The target is an SH3 domain-containing protein, possibly just one domain of it.

Target sequence: METFKILETYKTQYKDPIVLHVAEIVNLGEEEKEEKWKGWIWAESKTNKGWIPLQILEISNDKKTGKVLEYYSAKELDVEKGDDIEKIKSLNGWTWSRNVKTNAEGWIPDEIIE

Starting minibinder: QSEEEIARAILENFKEVNKEPNYTIEDVERYLDRLEARGKPFGNLTKKEWKRVYKQVLALAREEIAAAQ

In silico complex, binder last:
Amino acid sequence: METFKILETYKTQYKDPIVLHVAEIVNLGEEEKEEKWKGWIWAESKTNKGWIPLQILEISNDKKTGKVLEYYSAKELDVEKGDDIEKIKSLNGWTWSRNVKTNAEGWIPDEIIE
Amino acid sequence: QSEEEIARAILENFKEVNKEPNYTIEDVERYLDRLEARGKPFGNLTKKEWKRVYKQVLALAREEIAAAQ
């Protein structure tokens, strides 16, 4: 699998990322309207809350709830400049990646990936 | 995790990215604007909470810069 270099150190500032499972129902807040944040929506599950990608939801007709279509974790990957990563899945300016040395996975902002 | 803990973590991350020991408030503002522009609102913070954290990072940075004078 192709690898890419990390251009800039990034460490998550958050310790409790939202995790959602297939078929879970979440309560929805407002969709982000600013162009830079388009594609993210506020969601509340039984145990957590956070911004999630619209691509993983089947949104109800009244737009107050959504059914989760695939597993999603908002976990971010801590990286150091010069690390090698493999890209797995990209959404809305972020890429779920695997650090080659540690096998750790999580979201990385696209701007810091080669 | 408190907003203050998040703000302190952000400032520490800025310092790891920014190699200049005599950073300015403008340097921190550019970093924060870059974080905001990355698209994914940060963790489980609402926009209102993010705006408070943004201001808190700047307040912490001002204290450090003043202390280094």

All structures and binding outcomes here come from computer prediction, and none has been measured.

Round 1 tries N13W in the binder's first helix, where the asparagine rests against target K11 and hydrogen bonds to its backbone. The variant comes out behind the starting design in the prediction. Tryptophan spreads over target K11, T12 and Q13 but gives up the hydrogen bond, and binder Q1 and I6 slip off target Y14. The large ring may disturb how this helix sits.

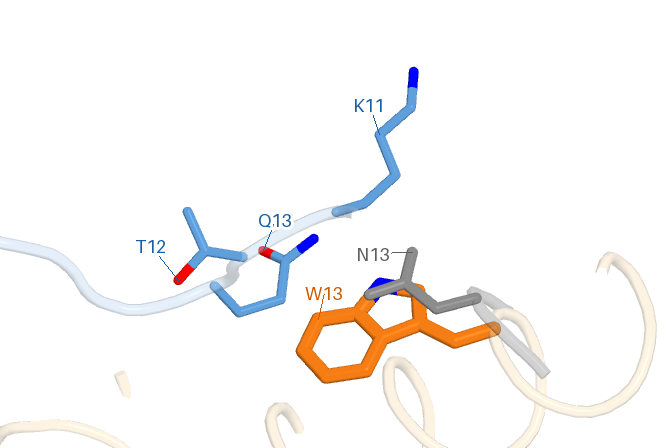
N13W, with the old side chain in gray, the new one in orange, and target K11, T12 and Q13 in blue. Only one of the repeated predictions is pictured each time, with dashes for its possible hydrogen bonds; a bond that most other predictions lack is treated as absent in the text.

Round 2 combines I10Y, K40Y and K47E. Binder I10 touches target Q13, K40 lies against target W40, A74 and W94 while pairing with E76, and K47 forms salt bridges with target E32 and E34. Predicted binding is far weaker. The tyrosine at 10 still meets target Q13, but the one at 40 hardly engages. The new glutamate puts negative charge beside the target's E32 and E34, so repulsion is a likely contributor.

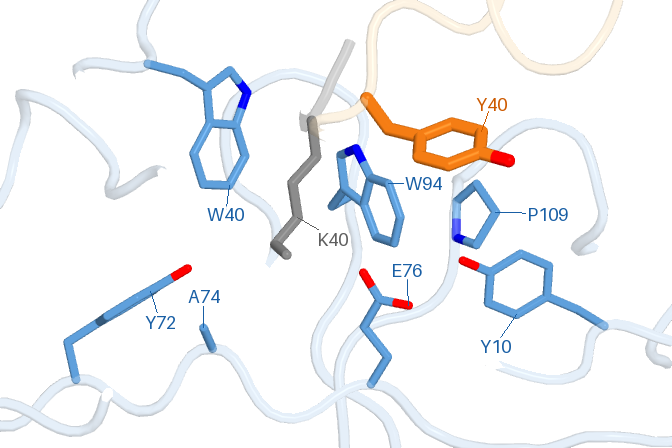
K40Y, shown with target W40, A74, E76 and W94.

Round 3 changes that same loop lysine alone, with K40T. The modelled interaction is about as strong as before. Threonine loses the salt bridge to target E76 but nestles against target W40 and W51, suggesting that the charge is dispensable here. The starting design remains the running best.

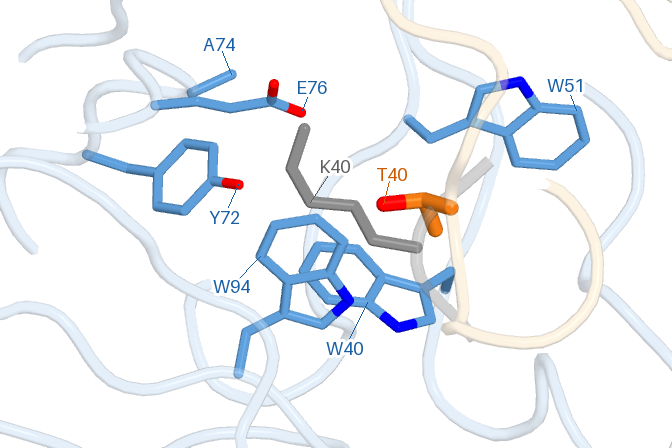
K40T among target W40, W51, E76 and W94.

In round 4, K40A joins Q1M and L45V. Binder Q1 hydrogen bonds to the backbone of target Q13 and K15, while L45 leans on target Y14 and makes a backbone hydrogen bond to W51. This design is predicted to bind more weakly. Methionine and alanine only graze the target, and valine keeps the backbone bond without reaching target Y14. Contact thins at every swapped position, so the cost may be shared.

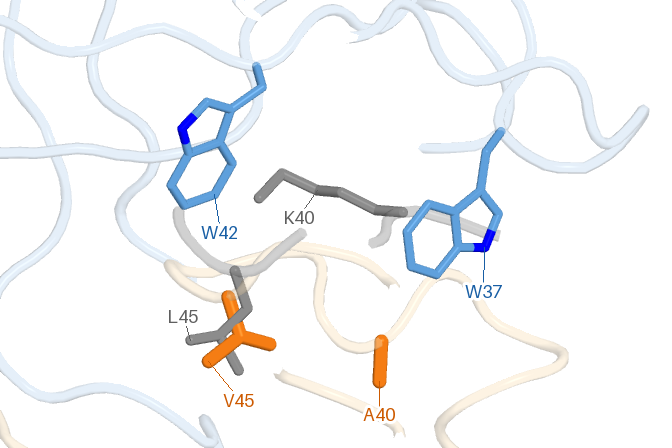
K40A and L45V near target W37 and W42, with the old binder overlaid on the new pose.

Round 5 brings V17Y, A37Q and K47R. Binder V17 touches target E8, A37 just brushes target K36, and K47 rests on target W37 alongside its salt bridges. The prediction is essentially a tie, and the swaps are set aside. Tyrosine stays on target E8 and glutamine reaches K36, while arginine retains only the bridge to E32. Small gains and losses may cancel.

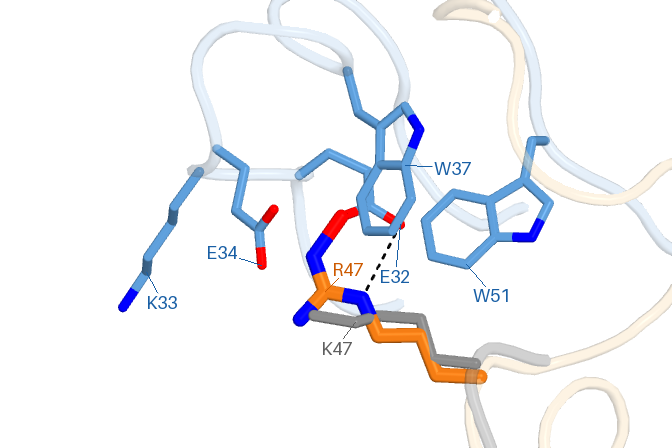
K47R beside target E32, E34 and W37.

Round 6 tests R34Y, A37D and K40I. Binder R34 pairs with target E8 and E111, A37 is near target K36, and K40 pairs with target E76. The modelled interaction gets weaker. Aspartate gains a salt bridge to target K36, tyrosine hydrogen bonds to E8, and isoleucine shifts to target Y10. The new charge pair perhaps cannot make up for those removed.

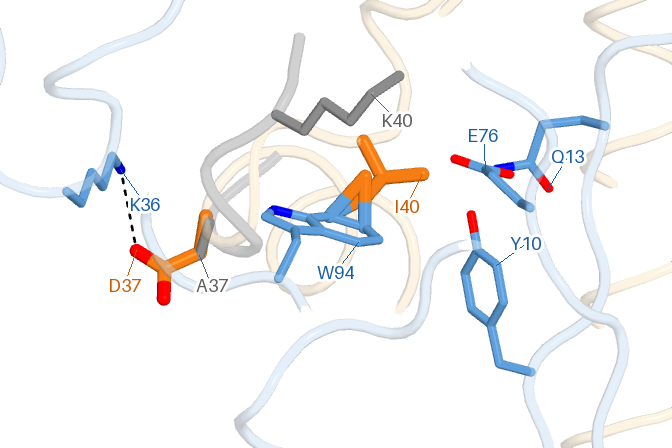
K40I and A37D with target Y10, K36 and E76, the old binder superimposed on the new pose.

Round 7 pairs G39S with L45V. Binder G39 makes a backbone hydrogen bond to target W40, and L45 sits against target Y14. Predicted binding holds about level, so the running best stands. Serine bonds to the backbone of target G93 instead, and valine again loses Y14. A new backbone bond between binder G43 and target W51 may help offset the losses.

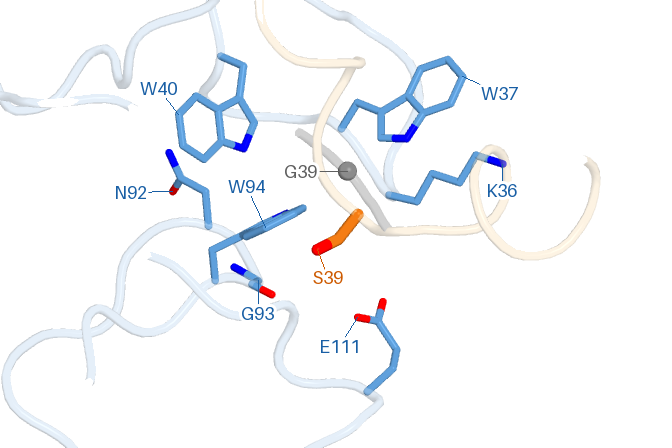
G39S near target W40, G93 and W94.

Round 8 puts G39S together with F42P and N44Q, all in one loop. The glycine bonds to target W40, the phenylalanine skims target Y14, and the asparagine touches target K49. The design comes out ahead in the prediction and becomes the running best. Serine keeps the bond to target W40 and adds others to G93 and W94, while proline settles on target W37. Glutamine reaches target Y14 and P17, hydrogen bonding to N48 and the backbone of D16 and K49. Its extra length and a loop stiffened by proline could both help, though neither is tested alone.

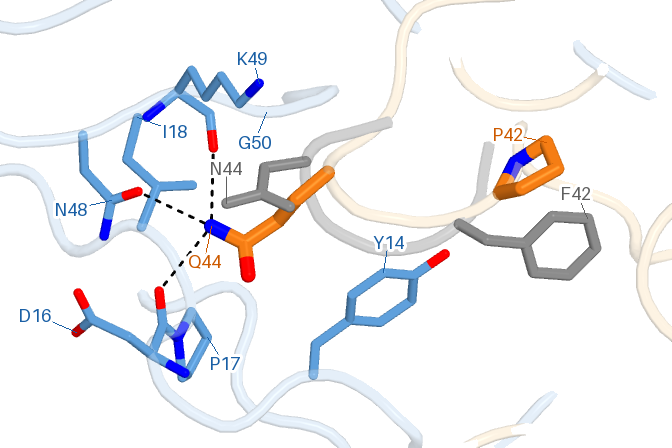
N44Q and F42P with target Y14, D16, P17, N48 and K49.

Building on that loop, round 9 makes E36T in the second helix, where glutamate lies against target W37. The prediction hardly moves, and the swap is not kept. Threonine trades that contact for a backbone hydrogen bond to target K36, apparently an even exchange.

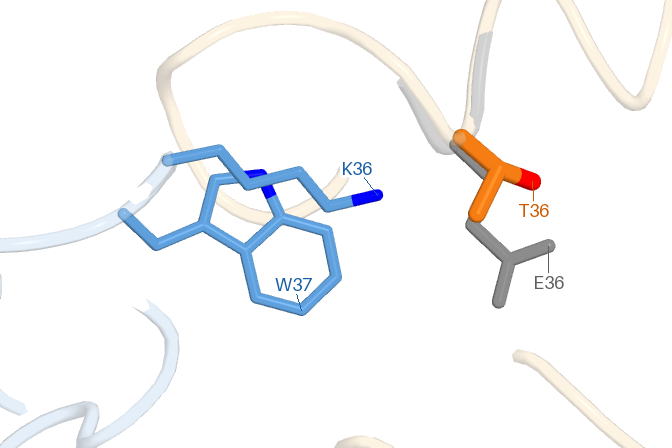
E36T next to target K36 and W37.

Round 10 tries I6K and K47Q. Binder I6 covers target Q13 and Y14, and K47 now pairs with target E32 and touches W37. Modelled binding is much the same, leaving the running best in place. The new lysine finds no lasting partner, while glutamine stays against target E32 and W37 without a salt bridge. Fresh contacts from binder Y31 and L35 to target Q13 may compensate.

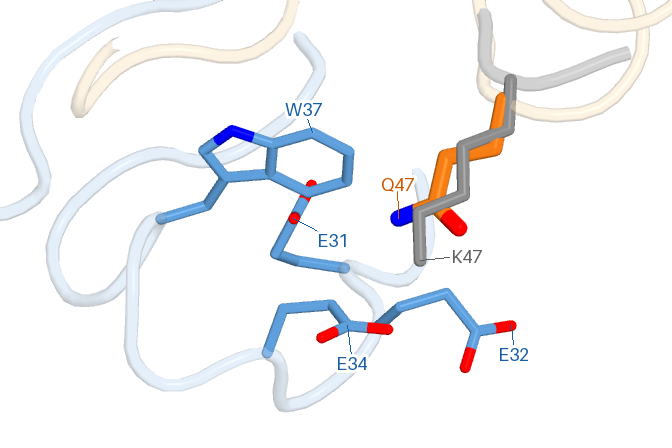
K47Q with target E32, E34 and W37.

Round 11 combines N13S, P42L and L45F. Binder N13 bonds to the backbone of target K11 and T12, P42 rests on target W37, and L45 on target Y14. The variant falls far behind in the prediction. Serine and leucine make only glancing contact, and phenylalanine keeps the backbone bond to target W51 but leaves Y14. Binder Q1 loses contacts too, suggesting that both the first helix and the loop are unsettled.

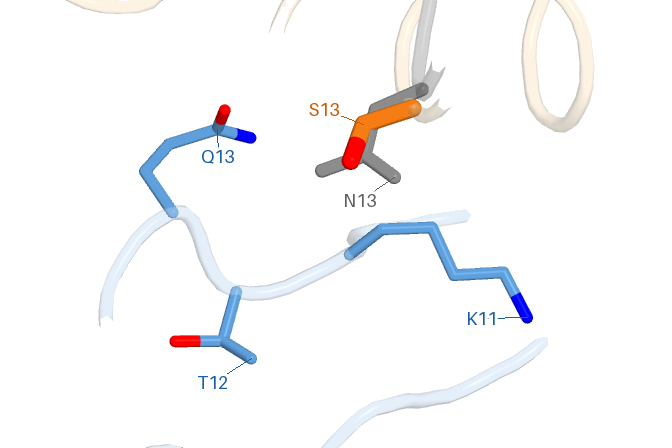
N13S alongside target K11, T12 and Q13.

Round 12 makes A9I and I10T, at neighbours in the first helix that both touch target Q13. The pair is predicted to bind more tightly and is carried forward. Isoleucine at 9 spans target Q13 and K15, while threonine at 10 scarcely meets Q13. Hydrophobic bulk may be better placed at 9, where it can lie along the carbon stems of those polar side chains.

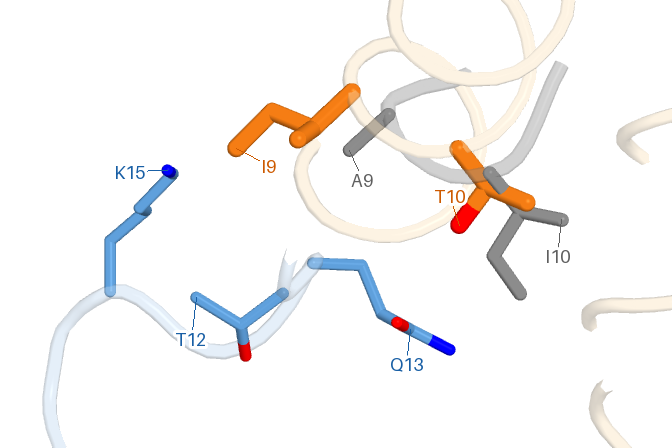
A9I and I10T with target T12, Q13 and K15.

Round 13 tests Q44R and L45F. Both old residues touch target Y14, and the glutamine also hydrogen bonds to target D16, N48 and K49. The modelled interaction becomes much weaker. Phenylalanine preserves leucine's contacts, but arginine loses the hydrogen bonds and merely skirts the surface. That points toward a poor fit at 44, although the larger ring at 45 may contribute.

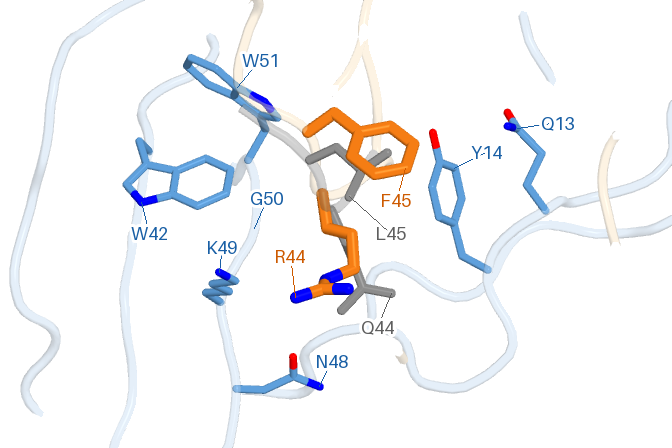
Q44R and L45F amid target Y14, N48, K49 and W51.

Round 14 takes on Q1W and Q44D. Each glutamine bonds to target backbone, the first at Q13 and K15, the second at D16 and K49. Predicted affinity drops. Tryptophan simply lies on target K15, while aspartate hydrogen bonds to Y14 and touches G50. Neither reproduces glutamine's backbone bonds, plausibly because one is bulky and the other is short and lacks a side-chain donor.

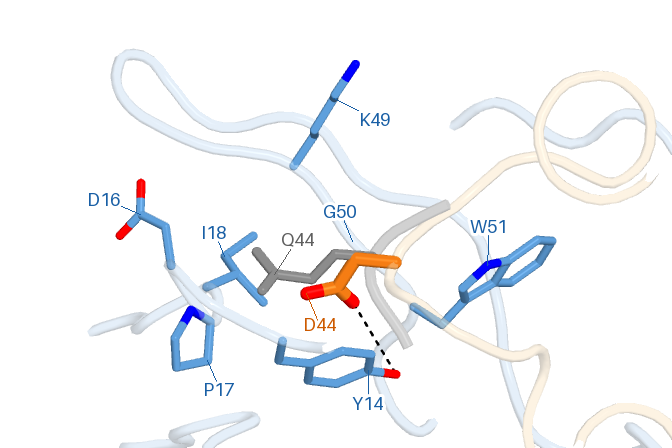
Q44D with target Y14, D16, K49 and G50.

Round 15 couples Q1W with A37Y, replacing that same terminal glutamine and an alanine whose backbone now bonds to target K36. The result trails the running best in the prediction. Tryptophan covers target Y14, K15 and D16 without hydrogen bonding, and tyrosine loses the bond to K36. Added aromatic surface seems a poor substitute for these polar contacts.

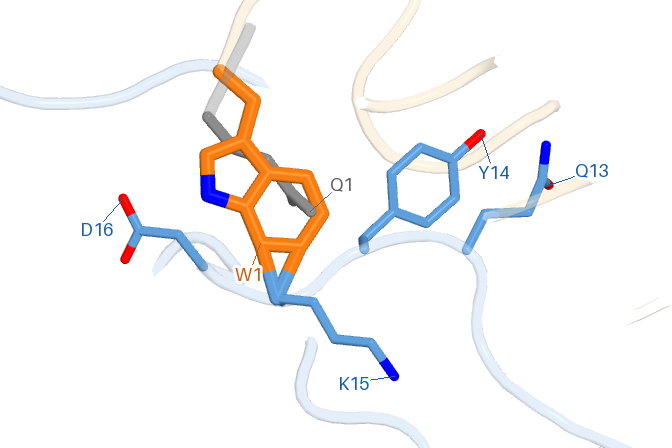
Q1W beside target Q13, Y14, K15 and D16.

Round 16 makes the single swap R38I in the second helix, where arginine forms a salt bridge with target E8. The modelled interaction gets stronger, and the swap is kept. Isoleucine fits against target Y10 and E111. Nearby, binder R34 gains a bridge to target E111, binder L35 meets target Y10, and binder S39 meets target W94. A compact hydrophobic residue probably suits this aromatic patch, leaving binder R34 to handle the acidic groups.

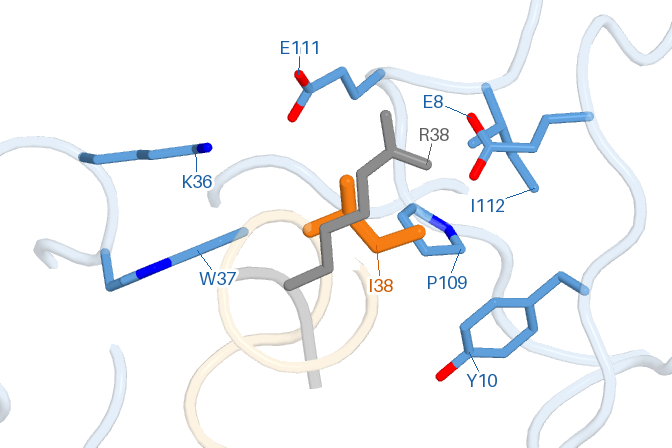
R38I with target E8, Y10, P109 and E111.

The overall best carries A9I, I10T, R38I, G39S, F42P and N44Q. It has a confidently modelled interface and comes out far ahead of the start in the prediction.

Final sequence: QSEEEIARITLENFKEVNKEPNYTIEDVERYLDRLEAISKPPGQLTKKEWKRVYKQVLALAREEIAAAQ

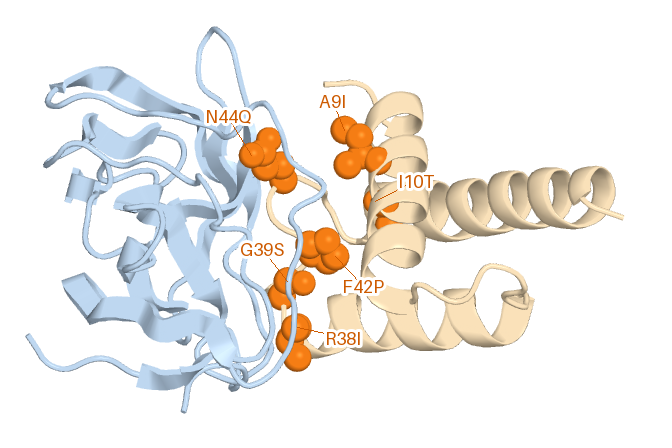
The whole final complex, with the target in pale blue, the binder in pale orange, and side chains changed from the start as orange spheres.

Against this target, the predictions favor compact hydrophobic side chains alongside well-placed polar ones. The clearest case is isoleucine at binder position 38, against target Y10, with arginine at 34 pairing with target E8 and E111. Along target K11 to K15, they favor binder Q1 and N13, whose amides bond to backbone, and isoleucine at 9 together with threonine at 10. In the binder's loop, they favor S39, P42 and Q44 as a set, with L45 on target Y14 and the backbone of G43 and L45 bonded to target W51.

Binder positions 36 and 40 each tolerate threonine, and 47 accepts arginine or glutamine in the combinations tried. The predictions disfavor tryptophan at binder position 13. With less certainty, since these swaps come in groups, they also argue against tryptophan or methionine at 1, charged residues at 44, phenylalanine at 45, and an acidic residue at 47 facing target E32 and E34.